# Helical minibinder variants against Ubiquitin-related modifier 1

The target is Ubiquitin-related modifier 1.

Target sequence: MTELNITLQFSGGMELLFDKQIEIKTSIPSEINGVKTTMKELIEFVKDKHLKERPELFVDGDTVRPGILVLINDADWELEGELEYEVAEGDKIVFISTLHGG

Starting binder sequence: MSPEDQARLERVSRIIGKLGIIVEHIQDYLEENKGEPGSIDSKRAREMIERLKAMIAREFAAYMAVANQ

Folding the sequences together gives this model.
Amino acid sequence: MTELNITLQFSGGMELLFDKQIEIKTSIPSEINGVKTTMKELIEFVKDKHLKERPELFVDGDTVRPGILVLINDADWELEGELEYEVAEGDKIVFISTLHGG
Amino acid sequence: MSPEDQARLERVSRIIGKLGIIVEHIQDYLEENKGEPGSIDSKRAREMIERLKAMIAREFAAYMAVANQ
């Protein structure tokens, strides 16, 4: 099983849900049950393995709570395919908690 | 302008707006909480602002390239 090394970063208050960790370097499988790991699986993994409290402030269903900005390698994940983005080795994923004004 | 170009311009414009709102939010937080300059939270926030501004500049350049066709 191939592991992907990724960096998770939290800002805008998100870090409080992760024991004030502003950066977590971790690894995840490149495939889960024969399916390539995407942001959908990554968000579930982050919730299950690293989230310390208040999951309702991080996830809404199988995605992030409205108002959370997700960046993939300094690009808004909307440009990368959102939940369907296939996670790659060395990816830097940022979660920023703020009110959505748009 | 083609429908594809119009849709791309609208998407990029929306992303620029979203990023700008977040930058403003973080800037307001820093101004209200200047009492601890040099804290790790303040340093992290300023670094995030700079990253977001760089993203905005990049997306704006892409917008102008399409809009000036």

Every structure and every shift in binding described here is computed by a model that judges predicted interfaces, and none is measured.

## The target's D74 to L79 stretch and the binder's periphery

What happens with R11L/I26L, both in binder helix 1? R11 rests against target E78, while I26 has no lasting contact with the target.

Result: The mutant is superior by the score and becomes the running best. L11 packs against target E78 and L79, and L26 grazes target S11 and G12. A nonpolar neighbour plausibly suits L79, but neither change is tested alone, so both carry forward without separate credit.

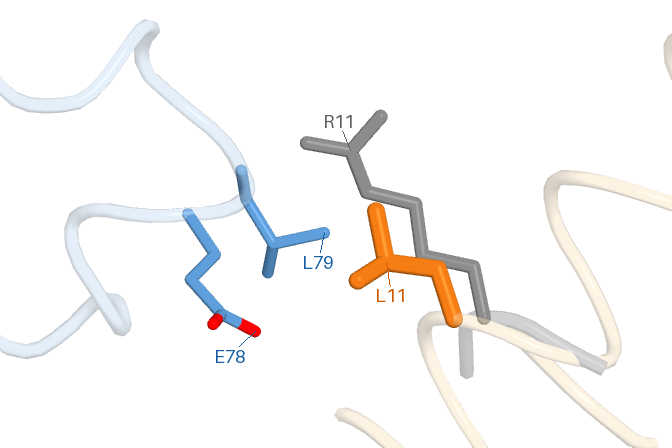
R11L beside target E78 and L79, with the old side chain gray, the new one orange and target residues blue. These views use one predicted model apiece and draw its polar contacts as dashes; the description keeps to bonds found in a majority of the models.

What does the charge reversal R51E do in helix 2? Binder R51 forms a hydrogen bond to target Q9 and a salt bridge with target D74.

Result: The predicted effect is strongly negative, and R51 stays. The model cannot place this mutant with confidence. Glutamate probably replaces attraction to D74 with repulsion, and it cannot donate hydrogen bonds as arginine does.

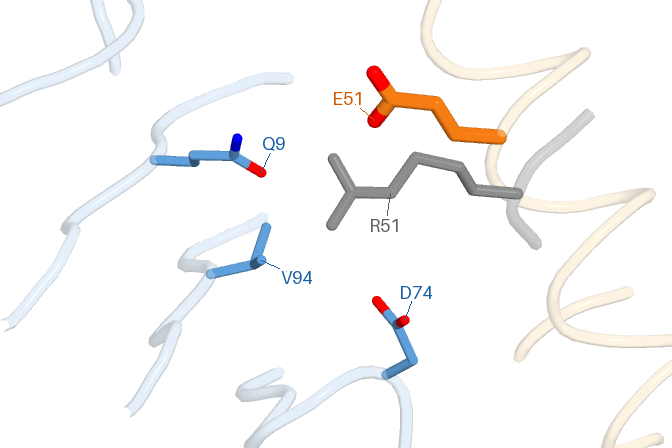
R51E with target Q9, D74 and V94.

Does E32D, which shortens an acidic side chain in helix 1, matter? Binder E32 has no regular partner on the target.

Result: The change is predicted to be tolerated, without gain, and is not kept. D32 also finds no partner, so keeping the charge probably leaves the interface as it was.

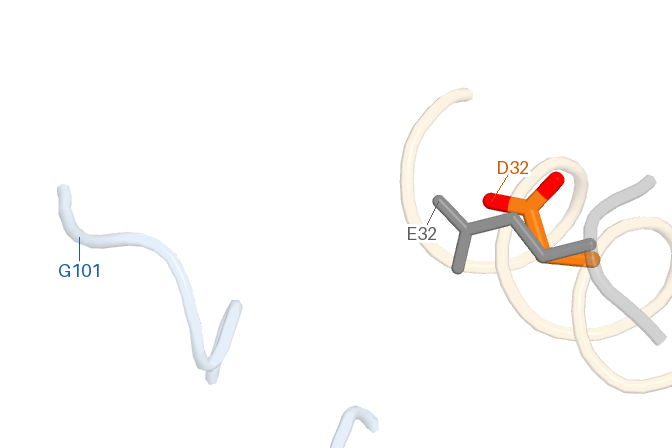
E32D with target G101.

## The target's Q9 to I22 region and its acidic patch

How does R44F fare? Binder R44, in helix 2, lies against target I22.

Result: The change is predicted to be advantageous and joins the running best. F44 covers target Q9 and S11 as well as I22. Elsewhere, binder Y29 now meets target G12 and hydrogen-bonds to target E15. A flat, rigid ring probably fits the surface of this strand better than a flexible, charged chain.

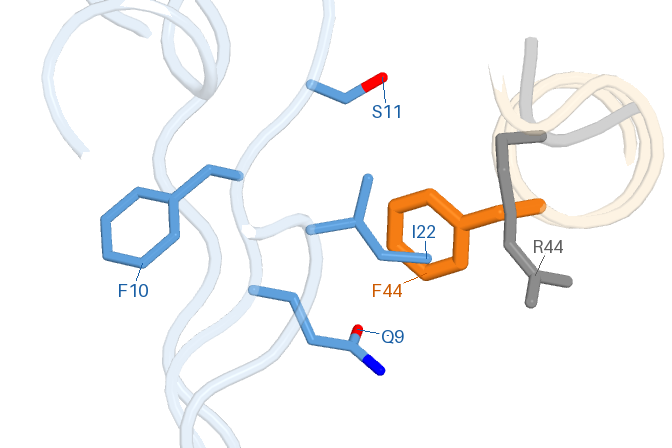
R44F with target Q9, F10, S11 and I22.

What follows from I15H in helix 1? Binder I15 sits against target D76 and L79.

Result: The mutant is far inferior by the score, so I15 remains. H15 keeps L79 but loses D76, and binder L11 loses target E78, although binder H25 gains a hydrogen bond to the backbone of target S97. The polar ring likely fits poorly in a space suited to an aliphatic side chain.

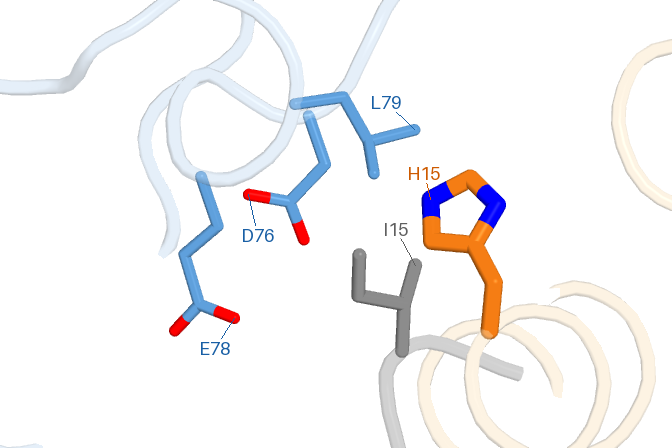
I15H with target D76, E78 and L79.

What about R51K, which preserves the positive charge? Binder R51 bonds with target Q9 and D74 and lies near the like charge of target K92.

Result: The predicted effect is negative, and arginine is retained. K51 packs against D74, keeps that salt bridge and remains near K92, but the hydrogen bond to Q9 disappears. Charge alone seems insufficient: arginine's broad guanidinium group can span two partners more readily than lysine's amine.

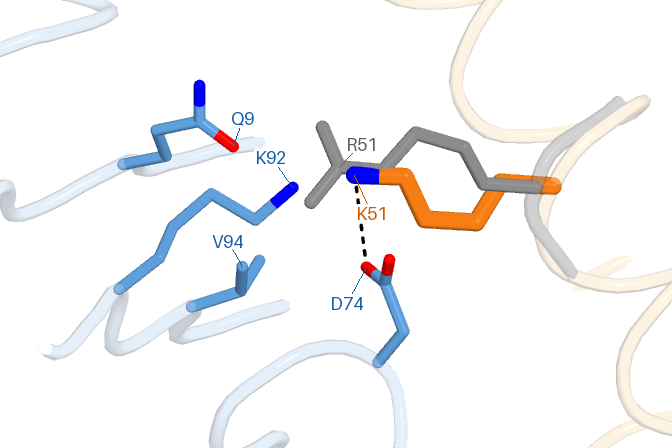
R51K with target Q9, D74, K92 and V94.

What comes of L19M/D41Q, one change in each helix? Binder L19 leans on target L69, and binder D41 only brushes target I22.

Result: The mutant is far superior by the score, and both changes enter the running best. Q41 packs against target E15 and I22 and hydrogen-bonds to the backbone of target K20, while M19 just reaches target D76. Binder H25 gains a bond to the target S97 backbone and binder F44 adds target F10, though binder L52 leaves target I96. Replacing an acid near E15 with a longer, neutral amide is a plausible explanation, but the two changes are not separated.

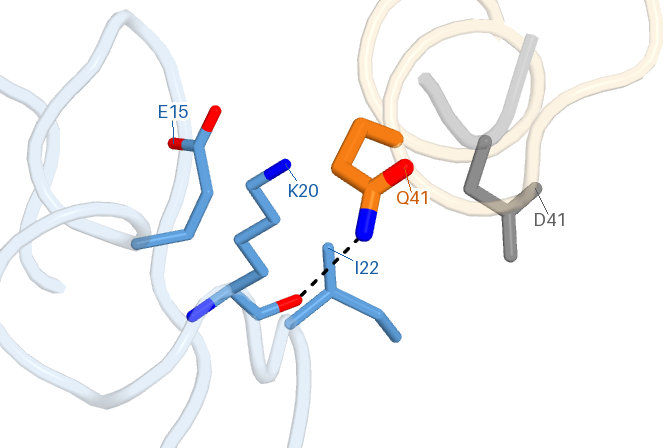
D41Q with target E15, K20 and I22.

## The edges near target L79 and I22

How does R8G/R51K compare with the running best? Binder R8, early in helix 1, lightly touches target L79, and R51 links target Q9 and D74.

Result: The pair is predicted to be severely damaging and is dropped. The binder sits differently, with neither G8 nor K51 holding a target contact. R51K is already unfavorable alone, and glycine may add to the cost by loosening the helix.

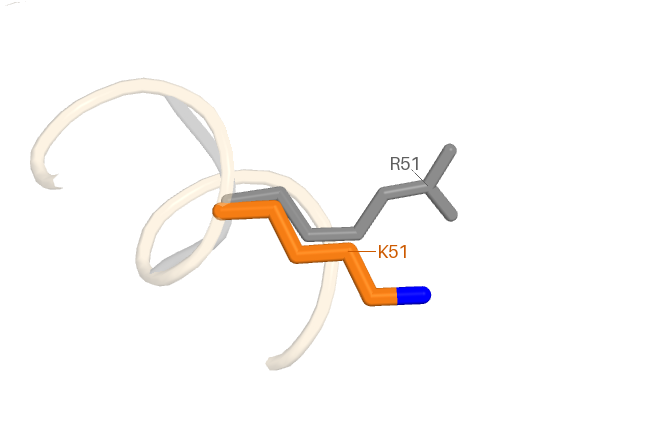
R51K, with the old binder laid onto the new pose and no target residue close enough to draw.

What does a proline do in I40P? Binder I40, in helix 2, packs against target I22.

Result: The predicted effect is neutral, and the running best keeps I40. P40 makes only glancing contact with target I22, suggesting that this packing contributes little. Proline is often accepted near the start of a helix, which may apply here.

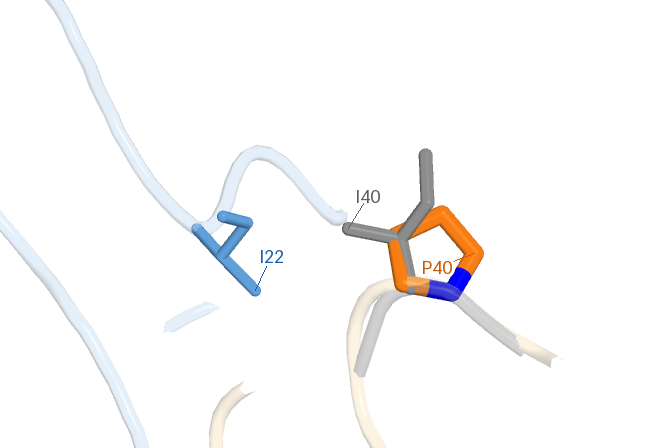
I40P with target I22.

And what of E32A/I40P? Binder E32 has no steady partner, while I40 again starts against target I22.

Result: The mutant is about level by the score, and neither change is adopted. A32 makes no lasting contact and P40 skims target I22. The charge at binder position 32 appears dispensable.

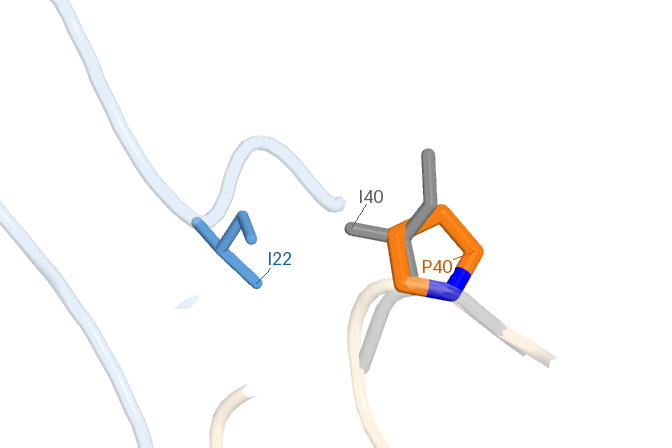
The I40P change of E32A/I40P, with target I22.

What happens with R8V/E32A? Binder R8 has only its faint contact with target L79, and E32 has none that persists.

Result: The predicted effect is strongly negative, leaving the running best unchanged. The binder takes a different pose, in which neither V8 nor A32 engages the target. Since E32A is tolerated alongside I40P, suspicion falls on R8V. Valine, like glycine, is less suited to a helix than arginine, but R8's slight contact does not explain so large an effect.

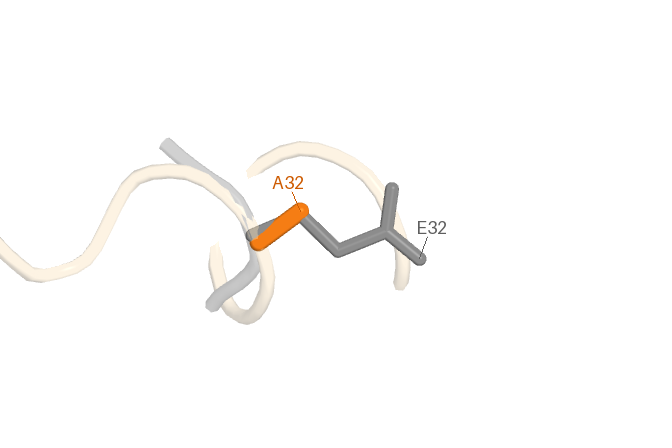
E32A, with the old binder laid onto the new pose and no target residue near enough to show.

## The D76 to L79 patch and the Q9 to S11 strand of the target

What is the effect of I15R/K18N, which moves a positive charge along helix 1? Binder I15 contacts target D76 and L79. Binder K18 lies on target L69 and forms salt bridges with target D76 and E78.

Result: By the score this mutant is far inferior, and it is set aside. R15 retains the packing and adds a salt bridge to E78, but N18 has no stable contact and binder L11 loses target L79. The new bridge apparently cannot make up for lysine's reach and charge, though the bulk of R15 may also contribute.

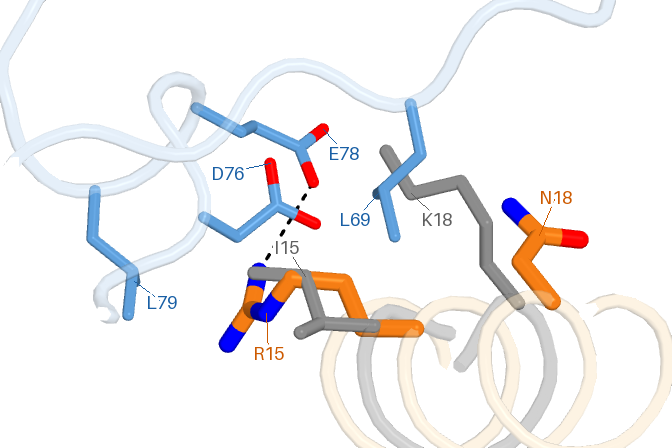
I15R/K18N with target L69, D76, E78 and L79.

How does the design respond to F44S? Binder F44 spans target Q9, F10, S11 and I22.

Result: The change is predicted to be highly damaging, so F44 stays. S44 reaches only target I22. Binder Y29 loses target G12 and E15, and binder Q41 loses its bond to the target K20 backbone. Together with R44F, this suggests that the ring both covers the strand and holds neighbouring binder residues in position.

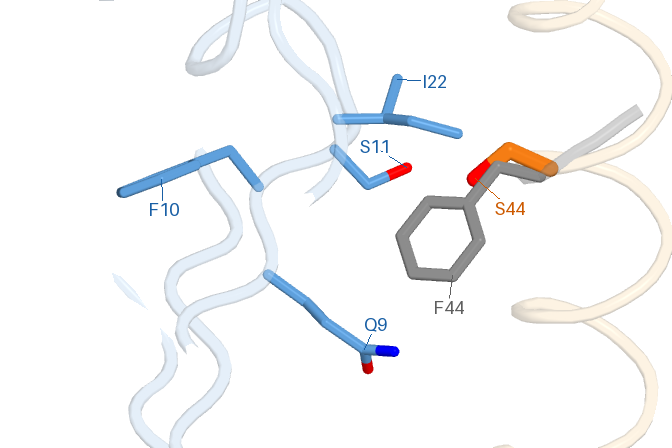
F44S with target Q9, F10, S11 and I22.

Where does L11Y/R58A lead? Binder L11 packs against target E78 and L79, and binder R58, in helix 2, hydrogen-bonds to the backbone of target D74.

Result: A large negative effect is predicted, and neither change is kept. Y11 touches L79 and hydrogen-bonds to the backbones of E78 and L79, while A58 has no steady contact. Binder I15 shifts from target L79 to E78. The lost R58 bond, disturbed packing around the larger tyrosine, or both may be responsible.

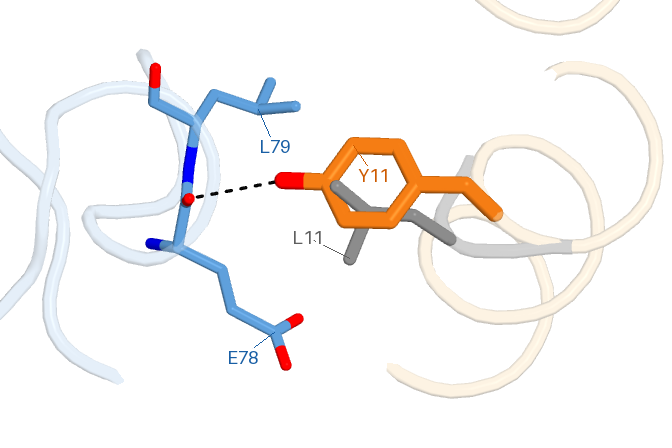
L11Y with target E78 and L79.

Does V12L make a difference? Binder V12, in helix 1, has no consistent contact with the target.

Result: The predicted effect is positive, and L12 becomes part of the running best. It only brushes target L79, so contacts explain little. Leucine's longer reach and greater preference for helices may both help.

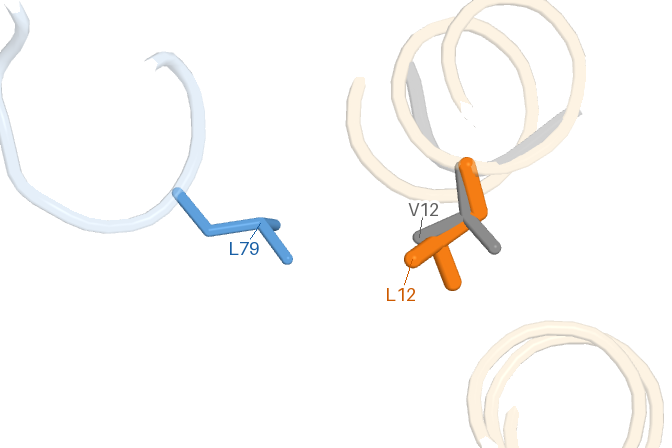
V12L with target L79.

What does I15V/G20E do in helix 1? Binder I15 rests on target D76 and L79, while binder G20 has no settled contact.

Result: The pair is predicted to be tolerated, with no advantage, and is not carried forward. V15 keeps both contacts and E20 gains none. Unlike histidine, valine preserves the branched, nonpolar character that this site seems to prefer.

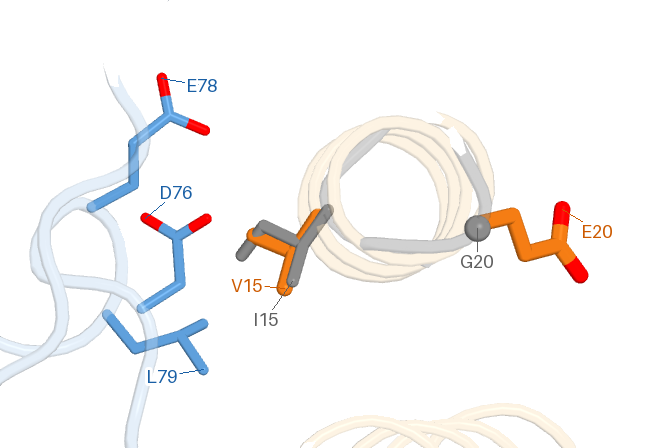
I15V/G20E with target D76, E78 and L79.

How does I15V/I40P turn out? Binder I15 meets target D76 and L79, and binder I40 meets target I22.

Result: The mutant is roughly equal by the score, so the running best stands. V15 holds the same partners and P40 grazes target I22, in keeping with the earlier mutants that contain these changes.

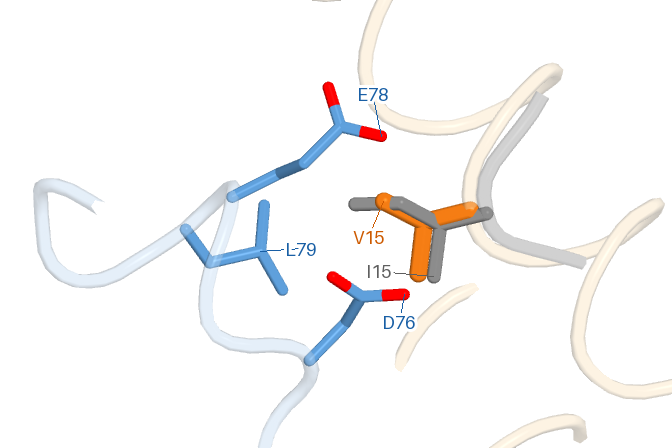
I15V with target D76, E78 and L79.

## The whole interface

The overall best design carries R11L/V12L/L19M/I26L/D41Q/R44F. It is far superior to the start by the score, and its interface is predicted with confidence.

Final binder sequence: MSPEDQARLELLSRIIGKMGIIVEHLQDYLEENKGEPGSIQSKFAREMIERLKAMIAREFAAYMAVANQ

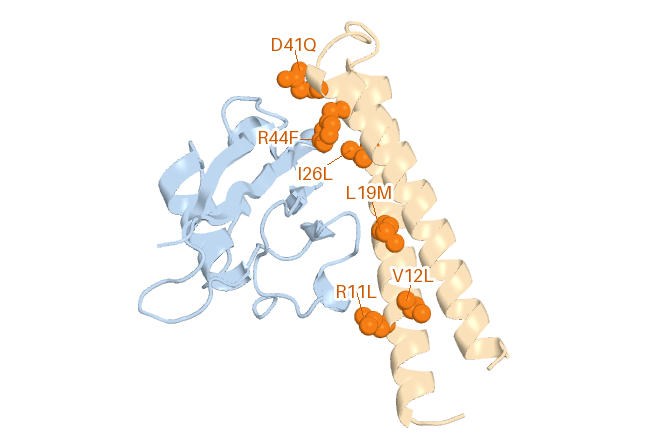
The final complex, with the target pale blue, the binder pale orange and side chains that differ from the start as orange spheres.

On binder helix 1, the predictions favor aliphatic side chains around target L79: leucine at 11 and 12, and isoleucine or valine at 15. Beside them, the long, positive binder residues R14 and K18 pair with target E78, and K18 also with D76. In the final model, binder M19 and I22 cover target L69, while binder H25 and Y29 supply hydrogen bonds.

On helix 2, they favor an aromatic ring at 44 over the target's Q9 to S11 strand, and arginine at 51 to link target Q9 and D74. Neutral glutamine at 41, tested only together with M19, appears to suit the surface near target E15. Binder M48 and M55 add nonpolar packing, though neither is varied. Positions 32 and 40 accept the substitutions tried, as does 20.

The predictions argue against an acid or even lysine at binder position 51, serine at 44 and histidine at 15. Mutants that replace binder R8, K18 or R58 also fare very poorly, so keeping these residues is prudent, although each is changed only alongside another.